Mutating a minibinder against a bacterial acetamidase

The target is a bacterial acetamidase, with the sequence: MSVAKPYKTIHNCPNCKQLHPHWDCSLAPALVVKPGEIFSLTSPDASNGLLTRQSTSTDMARIDYNKLDPLCGPVFVEGAQVGDVLKVEVLDLELGAWGWTGLIPGFGLLHDEFPQAYLQTFDLTGDSVEILGERFALNPMMGVLGTAPRMRGEFPSIAPTVAGGNIDVRYLQAGATLYLPVFNEGALLSGGDGHGLQGEGEVSGAAIEAPMTSTLRVEILRGTALAAPVLDMSTRNYPETEYRNFLGIGPDLMAAARDATRYAIDALAAVHNIDPHVAYAVFGMVAELRIHEVVDQPNWVVGCMLPRRLFGAV

The starting binder is: MKINIRKIETVEDEQEAMKVVSEFLGIPSSEAYFVVHTLKKLGKDNLLDDLKENYDDVFSEEDLSELIEF

Folding the sequences together gives this model.
């Protein structure tokens, strides 16, 4: 049987008025859902209309990256409490008809070496795009998915945190499951920043940025604590991606790598009821360490990934 | 070691401040992001109340004076 055409969307985030470039735990919810309900978020491209199909590199030169990545939400999950874990299943991702990539001055790994703005637009109505004369299959993912942070105030959407957010993990695709710590009643989940195709690391500062409708389902897990997001990756588009992926997020790549590894060690040791140093020894044989993004200043995202079968059957 | 709020100008300055806060408060550097961001806005928000709500018994006005140069 082919992939089921889609979930009857029970709720949609209909109100672009909740589109803002900040995490803020005081925002009124745009949508209220019960655990198990299927809903969708329809997000604009990362520029929120500052760029269009007709835009040029000159228009990109005027972009203030602090106004990028509008958040769609927040979604209040009935029954979610501080200390819970929110399980977020990504059921389907539908790209809009167009997208863009480019170089935003001051942004990207090598922004100091390549300061000139650049913009390229794409038609996304097919299943692939042309890049330097070669065809690449589109591979949609959510760039932003997170819960509201515990501290009051407005926090930029660009920087990922322990609450998730703009984590830009290319594997956050249809069929994946993201686990997020809950810091506020109702979790207050938001998402956006749809990508048509992203390289690991997102090193130039942008993927193929696109409007997207994301279809999600949430559940609440109690009695389990998370220090940072965990992603159960799907083999749907990357056959060798049957991993549980523990994220380390912070301003120093080495520290982020150490955090990701610590979180994974603790989880593996707990599941097998073994000493952490024994669990740690396993990592040199079967763990993967990956830089998922290195551009969403001031924070970077590193994943420490273990085969999912080490954590038992799904 | 003290953080001078008026000297946090670059991404690298912000990242260094996060390391200092992380060490001082004993929290992950990724959580120090929220603290540094709030400190940069000191005077608009009641930082101590926010920190007290989220990090009971960790942070006081005396701690601020030891950590921060305004």
């Amino acid at each position: 049987m082919s992939v089921a055409k889609p979930y009857k969307t029970i709720h949609n985030c209909p109100n672009c008025k909740q589109l803002h470039p900040h995490w803020d735990c005081s925002l009124a919810p745009a949508l209220v859902v019960k655990p198990g309900e299927i809903f969708s978020l329809t997000s604009p491209d990362a520029s929120n209309g500052l760029l269009t199909r007709q835009s040029t590199s000159t228009d990109m030169a005027r972009i203030d990256y602090n106004k990028l990545d509008p958040l769609c939400g927040p979604v209040f999950v009935e029954g979610a409490q501080v200390g819970d874990v929110l399980k977020v299943e990504v059921l389907d991702l539908e790209l809009g008809a167009w997208g863009w990539t480019g170089l935003i001055p001051g942004f990207g790994l090598l922004h100091d070496e390549f300061p000139q703005a650049y913009l390229q637009t794409f038609d996304l109505t097919g299943d692939s795009v042309e890049i330097l004369g070669e065809r690449f299959a589109l591979n949609p993912m959510m760039g932003v998915l997170g819960t509201a942070p515990r501290m009051r105030g407005e926090f930029p959407s660009i920087a990922p945190t322990v609450a998730g957010g703009n984590i830009d993990v290319r594997y956050l695709q249809a069929g994946a499951t993201l686990y997020l710590p809950v810091f506020n009643e109702g979790a207050l989940l938001s998402g956006g920043d749809g990508h048509g195709l992203q390289g690991e690391g997102e090193v130039s500062g942008a993927a193929i940025e696109a409007p997207m409708t994301s279809t999600l389902r949430v559940e609440i897990l109690r009695g389990t604590a998370l220090a940072a997001p965990v992603l159960d990756m799907s083999t749907r588009n990357y056959p060798e991606t049957e991993y549980r992926n523990f994220l380390g997020i912070g301003p120093d790549l080495m520290a982020a790598a150490r955090d990701a590894t610590r979180y994974a060690i603790d989880a593996l040791a707990a599941v097998h009821n073994i000493d952490p140093h024994v669990a740690y020894a396993v990592f040199g044989m079967v763990a993967e360490l990956r830089i998922h993004e290195v551009v969403d200043q001031p924070n970077w995202v590193v994943g420490c990934m273990l085969p999912r079968r080490l954590f038992g059957a799904v | 070691m003290k953080i001078n709020i008026r000297k946090i100008e670059t991404v690298e300055d912000e990242q260094e401040a996060m390391k200092v806060v992380s060490e001082f408060l004993g929290i992950p550097s990724s959580e120090a992001y929220f603290v540094v961001h709030t400190l940069k806005k000191l005077g608009k928000d009641n930082l101590l109340d926010d920190l007290k709500e989220n990090y009971d018994d960790v942070f006081s006005e005396e701690d601020l004076s030891e950590l921060i140069e305004f």

The structures and binding effects below, however plausible, are only computed predictions, not measurements.

The first variant changes binder glutamate 14 to glutamine and glutamine 15 to aspartate. Both original residues rest against the target's Pro298, and Gln15 also touches target Pro251 and hydrogen bonds to the Pro298 backbone. Introducing the pair sharply decreases predicted affinity, and no reliable bound structure emerges. One possible reason is that aspartate is shorter and cannot donate that hydrogen bond. The starting binder remains the parent sequence.

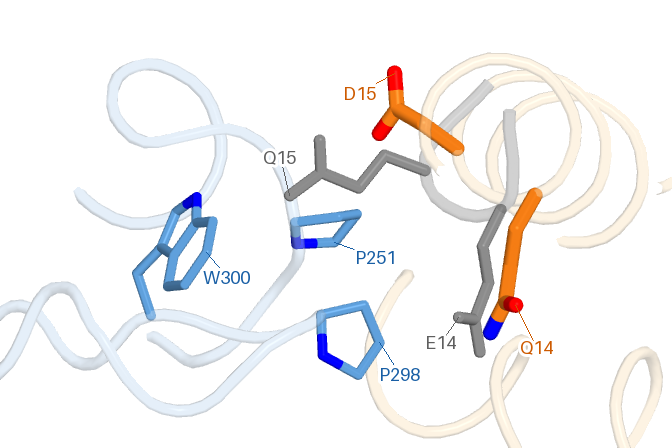
Glutamine 15 to aspartate and glutamate 14 to glutamine beside target Pro251, Pro298 and Trp300, with old side chains gray, new ones orange and target residues blue. These views use one predicted model apiece and draw its polar contacts as dashes; a bond that most other predictions lack is treated as absent in the text.

Next come serine 30 to isoleucine and phenylalanine 34 to valine. Ser30 meets target Ile249, while Phe34 lies across target Pro149, Met151, Phe155 and Thr161. These mutations likely disfavor complex formation and are dropped. The binder's placement becomes uncertain, so I can only guess that valine underfills the largely hydrophobic patch or that isoleucine crowds its site.

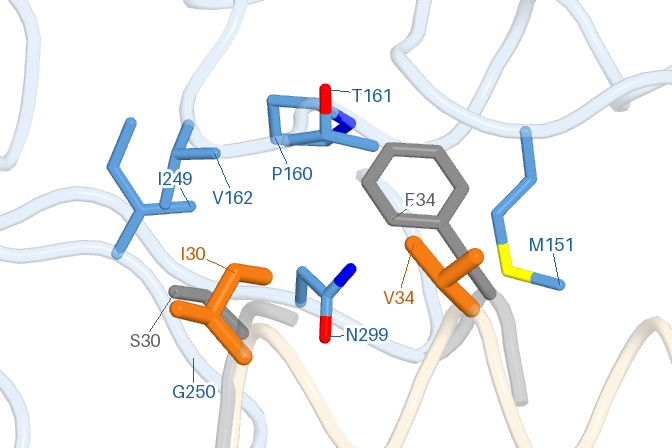
Serine 30 to isoleucine and phenylalanine 34 to valine, with target Met151, Thr161, Val162 and Ile249.

Another variant combines phenylalanine 34 to lysine, aspartate 50 to glutamate, leucine 51 to tryptophan and asparagine 54 to glutamate. The old residues at 50, 51 and 54 sit around the target's Arg150, Met151 and Arg152, with Asp50 only grazing it. The binding outlook is likely neutral, and the parent stays. Lys34 keeps the contacts with target Pro149, Met151 and Phe155, presumably through its long hydrocarbon stem. The other three new residues make little or no contact, and binder Glu53 loses its salt bridge to target Arg152. A new one between binder Lys19 and target Asp252 may compensate.

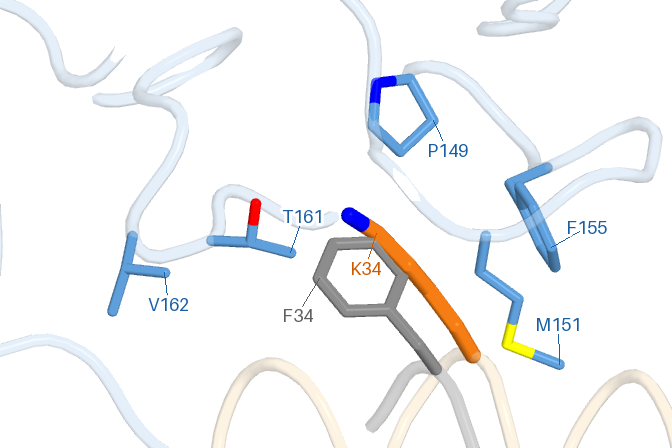
Phenylalanine 34 to lysine among target Pro149, Met151, Phe155 and Thr161.

Now take histidine 37 to tyrosine with aspartate 50 to alanine. His37 touches target Phe155 and Pro156 and hydrogen bonds to the Glu154 backbone, while Asp50 is peripheral. Introducing these mutations increases predicted affinity, making this the parent sequence. Tyr37 gives up the hydrogen bond but keeps both ring contacts, which may suit its larger aromatic face. Ala50 only brushes target Met151. Binder Ser30 also gains hydrogen bonds to target Val162 and Asn299, so the benefit could come partly from a change in seating.

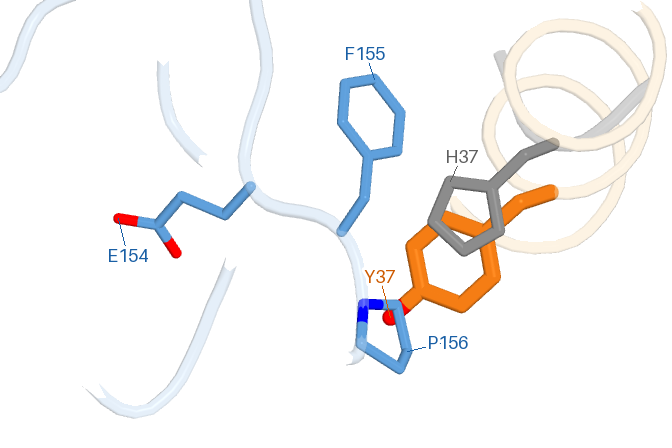
Histidine 37 to tyrosine next to target Glu154, Phe155 and Pro156.

On that parent, phenylalanine 34 goes to tyrosine and asparagine 54 to threonine. Phe34 still covers its hydrophobic patch, and Asn54 touches target Met151. The pair likely favors complex formation, and both are carried forward. Tyr34 contacts target Pro149, Phe155 and Thr161, though no longer Met151. Thr54 reaches both Arg150 and Met151 on the target, and binder Glu53 settles against target Arg152. A closer fit of the binder's third helix may explain the gain, but the two mutations cannot be separated.

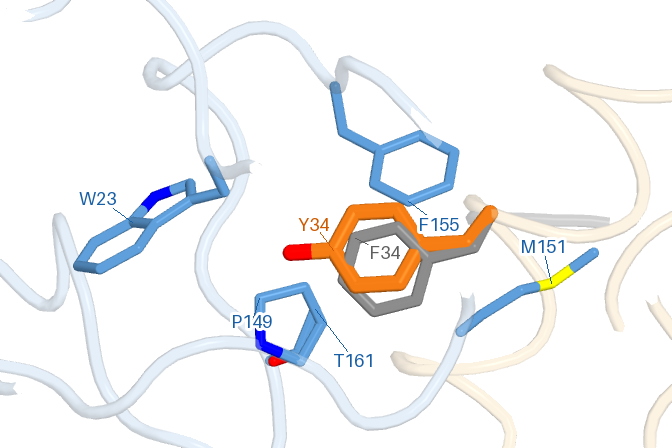
Phenylalanine 34 to tyrosine, with target Trp23, Pro149, Met151, Phe155 and Thr161.

The next set is valine 11 to phenylalanine, serine 29 to valine, glutamate 31 to lysine and tyrosine 33 to glutamate. On the target, Val11 touches Gln297 and Pro298, Ser29 touches Pro251, Glu31 forms a salt bridge with Arg150, and Tyr33 lies against Ala159 and Pro298. The binding outlook is likely very negative, so the parent stands. The model finds no dependable way to seat this binder. Plausibly, Lys31 repels the arginine, while Glu33 puts a charge against a nonpolar surface.

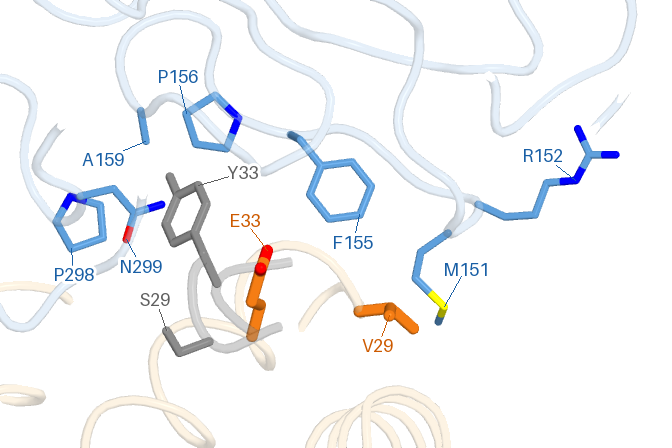
Tyrosine 33 to glutamate and serine 29 to valine, with target Pro156, Ala159, Pro298 and Asn299.

Consider methionine 18 to serine, leucine 25 to tyrosine, glutamate 31 to aspartate and tyrosine 34 to phenylalanine. Met18 spans target Pro251 and Pro298, Leu25 makes no lasting contact, and Glu31 and Tyr34 sit as just described. Introducing all four greatly decreases predicted affinity, and none is kept. Ser18 hardly reaches Pro251, and Asp31 loses the salt bridge, while Phe34 retains the tyrosine's contacts and Tyr25 stays off the target. The two shortened side chains are the likeliest causes.

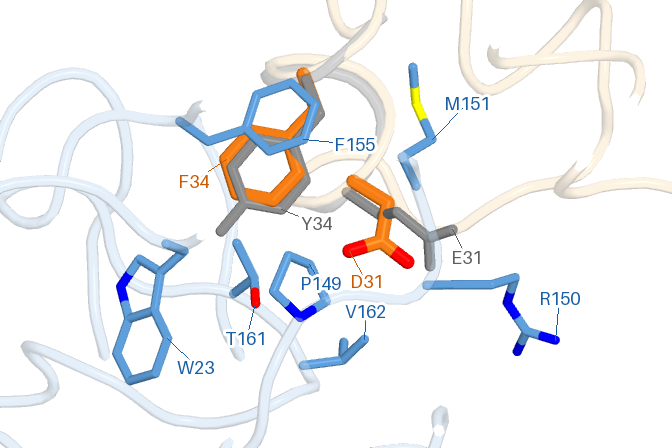
Tyrosine 34 to phenylalanine and glutamate 31 to aspartate, with target Pro149, Arg150, Phe155 and Thr161.

Glutamate 14 to methionine and methionine 18 to glutamine replace two residues that touch target Pro298, with Met18 also touching Pro251. They likely leave complex formation unaffected and are not adopted. Both new side chains preserve those contacts, and Gln18 adds a hydrogen bond to target Asn299. Glutamine apparently has the length to stand in for methionine, although the extra bond brings no clear net gain here.

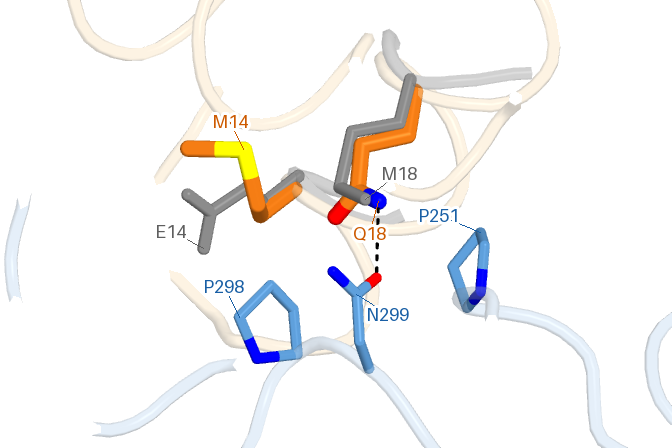
Methionine 18 to glutamine and glutamate 14 to methionine beside target Pro251, Pro298 and Asn299.

Then there is glutamine 15 to isoleucine with tyrosine 34 to leucine. In this parent, Gln15 hydrogen bonds to the backbones of target Pro251 and Pro298, and Tyr34 covers target Pro149, Phe155 and Thr161. The binding outlook is likely strongly negative, and the variant is discarded. Leu34 still reaches the whole patch. Ile15 touches both prolines but cannot hydrogen bond to them, and binder Val11 and Glu14 slip off Pro298, suggesting that the glutamine anchors the first helix.

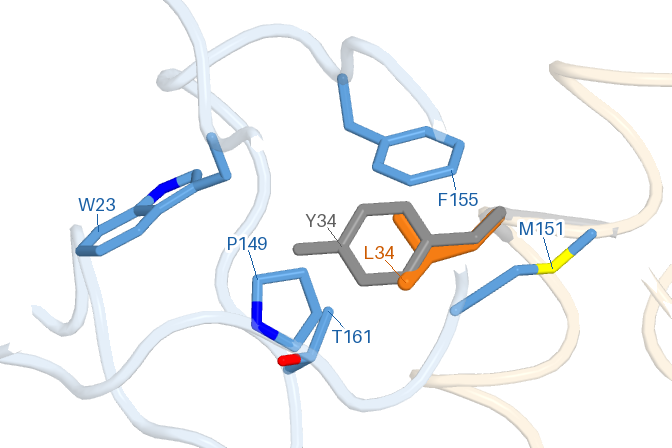
Tyrosine 34 to leucine among target Pro149, Met151, Phe155 and Thr161.

Another combination is valine 11 to alanine, proline 28 to serine, tyrosine 34 to phenylalanine and glutamate 53 to alanine. Besides removing the Tyr34 hydroxyl, it alters residues touching the target's Gln297 and Pro298 (from Val11), Val162 (from Pro28) and Arg152 (a salt bridge from Glu53). Introducing it decreases predicted affinity, so the parent is retained. Ser28 and Phe34 keep their partners, but Ala11 falls short of the target and binder Gln15 loses hold of Pro298. Ala53 touches Arg152 without pairing with its charge. Either loss could account for the decline.

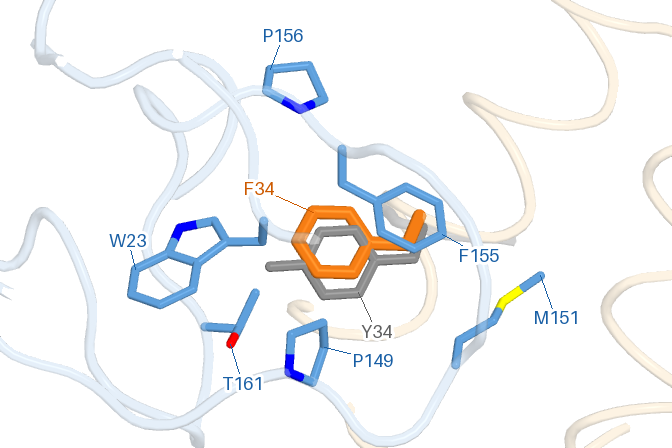
Tyrosine 34 to phenylalanine, with target Pro149, Met151, Phe155, Pro156 and Thr161.

In the binder's third helix, leucine 51 to lysine and glutamate 53 to lysine replace a light contact with target Met151 and the salt bridge to target Arg152. This likely disfavors complex formation and is not carried forward. Lys51 has no lasting partner, and Lys53 only skims Arg152. Added positive charge is probably a poor match for a target loop carrying two arginines.

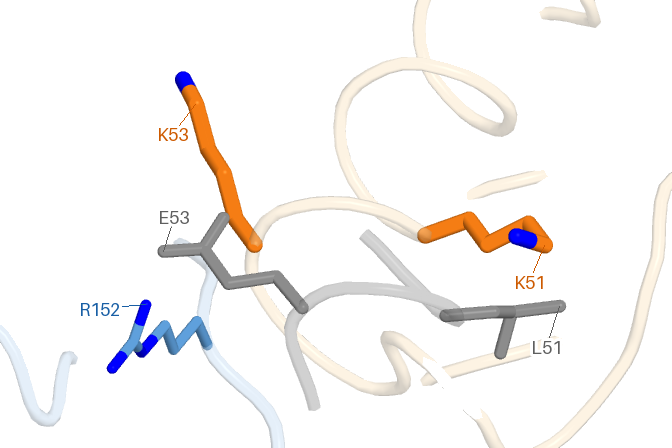
Glutamate 53 to lysine and leucine 51 to lysine near target Arg152, with the old binder laid onto the new pose.

The next variant has methionine 18 to glutamine, threonine 38 to glutamine, leucine 39 to alanine and leucine 51 to isoleucine. Met18 bridges target Pro251 and Pro298, Thr38 touches target Met151, Leu51 grazes that methionine, and Leu39 has no regular target contact. The binding outlook is likely positive, and this becomes the parent sequence. Gln18 again hydrogen bonds to target Asn299. Gln38 keeps Met151, extends to target Phe155 and hydrogen bonds to the Arg152 backbone, while Ala39 and Ile51 add no contacts. Since Gln18 appeared earlier in a neutral variant, the longer reach of Gln38 is an attractive explanation, though it is never tested alone.

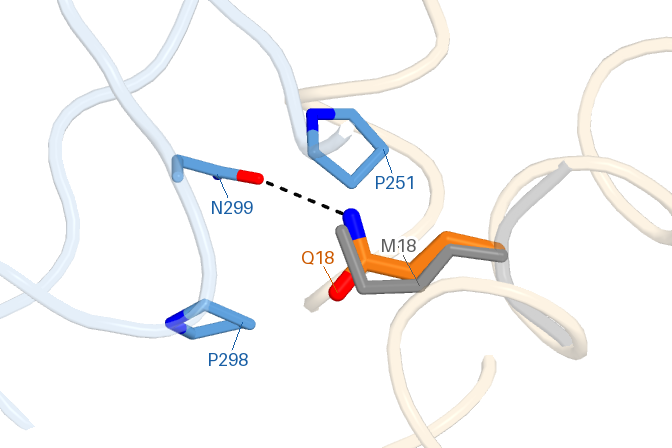
Methionine 18 to glutamine beside target Pro251, Pro298 and Asn299.

From there, try glutamine 15 to leucine, tyrosine 33 to phenylalanine, alanine 50 to isoleucine and isoleucine 51 to leucine. Gln15 holds its two backbone hydrogen bonds, Tyr33 touches target Ala159 and Pro298, and residues 50 and 51 brush target Met151. Introducing these mutations decreases predicted affinity, and they are set aside. Phe33 adds target Pro156, Ile50 sits more firmly on Met151, and Leu51 changes little. But Leu15 makes neither hydrogen bond, and binder residues 11, 15 and 18 all leave target Pro298. The extra hydrophobic contact apparently cannot make up for that.

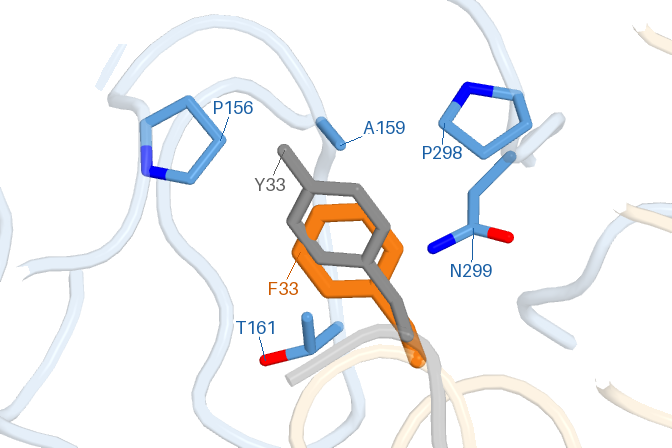
Tyrosine 33 to phenylalanine, with target Pro156, Ala159, Thr161 and Pro298.

Glutamine 15 to aspartate is now paired with glutamate 31 to threonine, at the residues that bond to the target's proline backbones and Arg150, respectively. The pair likely disfavors complex formation, leaving the parent in place. Asp15 loses both hydrogen bonds and lies near target Asp252, where like charges would repel. Thr31 loses the salt bridge and merely grazes target Val162. Both changes may contribute.

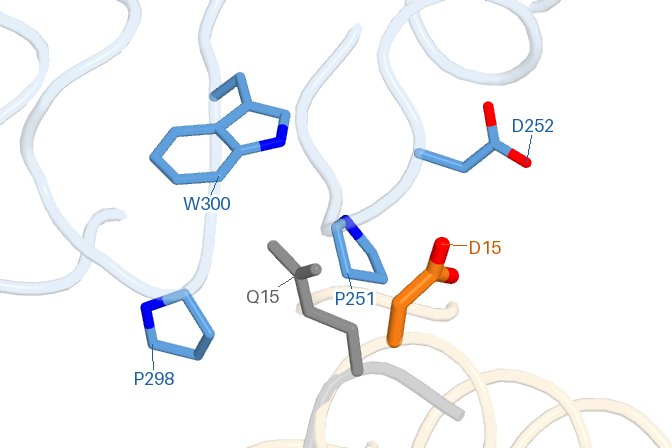
Glutamine 15 to aspartate, with target Pro251, Asp252, Pro298 and Trp300.

Serine 29 to histidine comes with tyrosine 55 to lysine. Ser29 sits against target Pro251, and Tyr55 against target Arg150 and Met151. The binding outlook is likely very negative, and neither is kept. His29 retains Pro251 and gains a hydrogen bond to target Asp259, but Lys55 loses steady contact, and binder Val35 comes off Met151. Trading an aromatic ring for a positive charge near Arg150 is a likely cause, though the bulk of histidine may also matter.

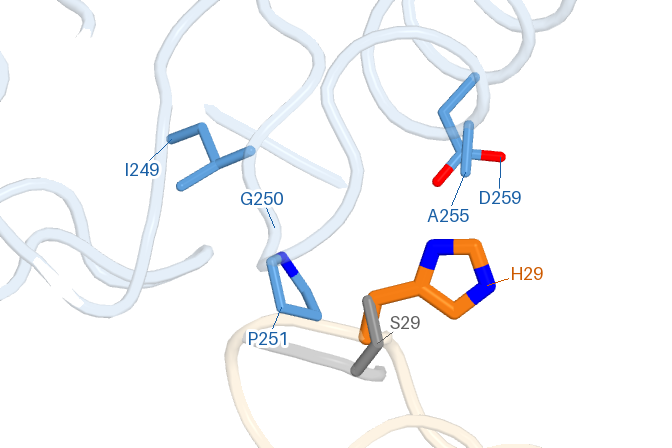
Serine 29 to histidine, with target Ile249, Pro251, Ala255 and Asp259.

Another variant brings together valine 11 to glutamine, serine 29 to tyrosine, glutamate 31 to tryptophan and glutamine 38 to tyrosine. On the target, the old residues engage Gln297 and Pro298, Pro251, Arg150, and Met151, Arg152 and Phe155, respectively. Introducing the four greatly decreases predicted affinity, so they are rejected. Yet each finds new partners: Tyr29 reaches target Ala255, Trp31 meets target Val162 and Phe183, and Tyr38 hydrogen bonds to the target backbone at Arg152 and Gly153. Gln11 bonds to the backbones of both target prolines, while binder Gln15 and Gln18 lose Pro298. The Arg150 salt bridge also disappears. The larger side chains may be displacing more useful interactions.

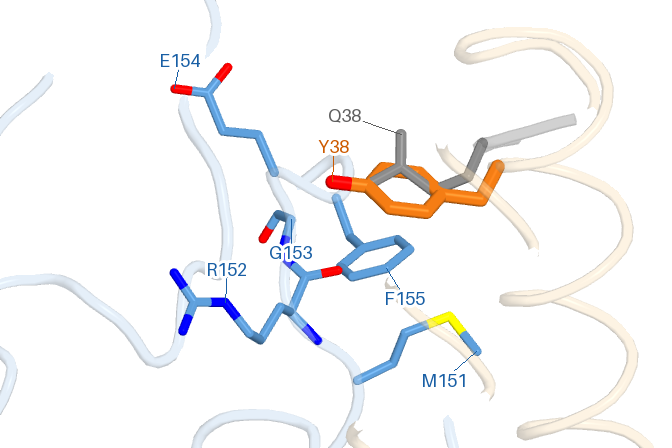
Glutamine 38 to tyrosine along target Met151, Arg152, Gly153, Glu154 and Phe155.

The best design overall is the last parent sequence, which carries Gln18, Tyr34, Tyr37, Gln38, Ala39, Ala50, Ile51 and Thr54. Its interface is modelled with confidence, and it is predicted to bind far better than the starting binder.

Its sequence is: MKINIRKIETVEDEQEAQKVVSEFLGIPSSEAYYVVYQAKKLGKDNLLDAIKETYDDVFSEEDLSELIEF

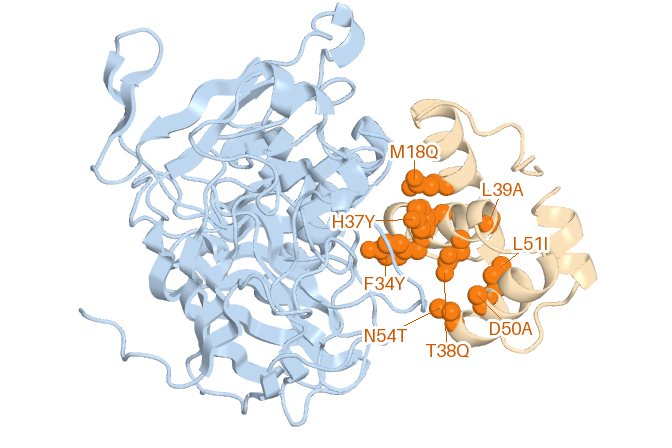
The final complex, with the target pale blue, the binder pale orange and side chains that differ from the start as orange spheres.

The predictions favor a binder that holds two regions of this target, with the caution that every variant changes several residues at once. Around target Pro251, Pro298 and Asn299, they favor glutamine at binder position 15 for its backbone hydrogen bonds, valine at 11, a long side chain such as glutamine or methionine at 18, and small serines at 29 and 30. Every variant replacing Gln15 or enlarging Ser29 fares worse.

Along target residues 149 to 162, they favor tyrosines at binder positions 33, 34, 37 and 55 against the mostly nonpolar surface, although lysine at 34 is tolerated in one combination. Glutamine at 38 reaches the target backbone, threonine fits at 54, and glutamates at 31 and 53 pair with target Arg150 and Arg152. The predictions argue against positive charge facing those arginines, negative charge at 15 near target Asp252, and extra bulk that gains contacts while pulling the first helix off target Pro298.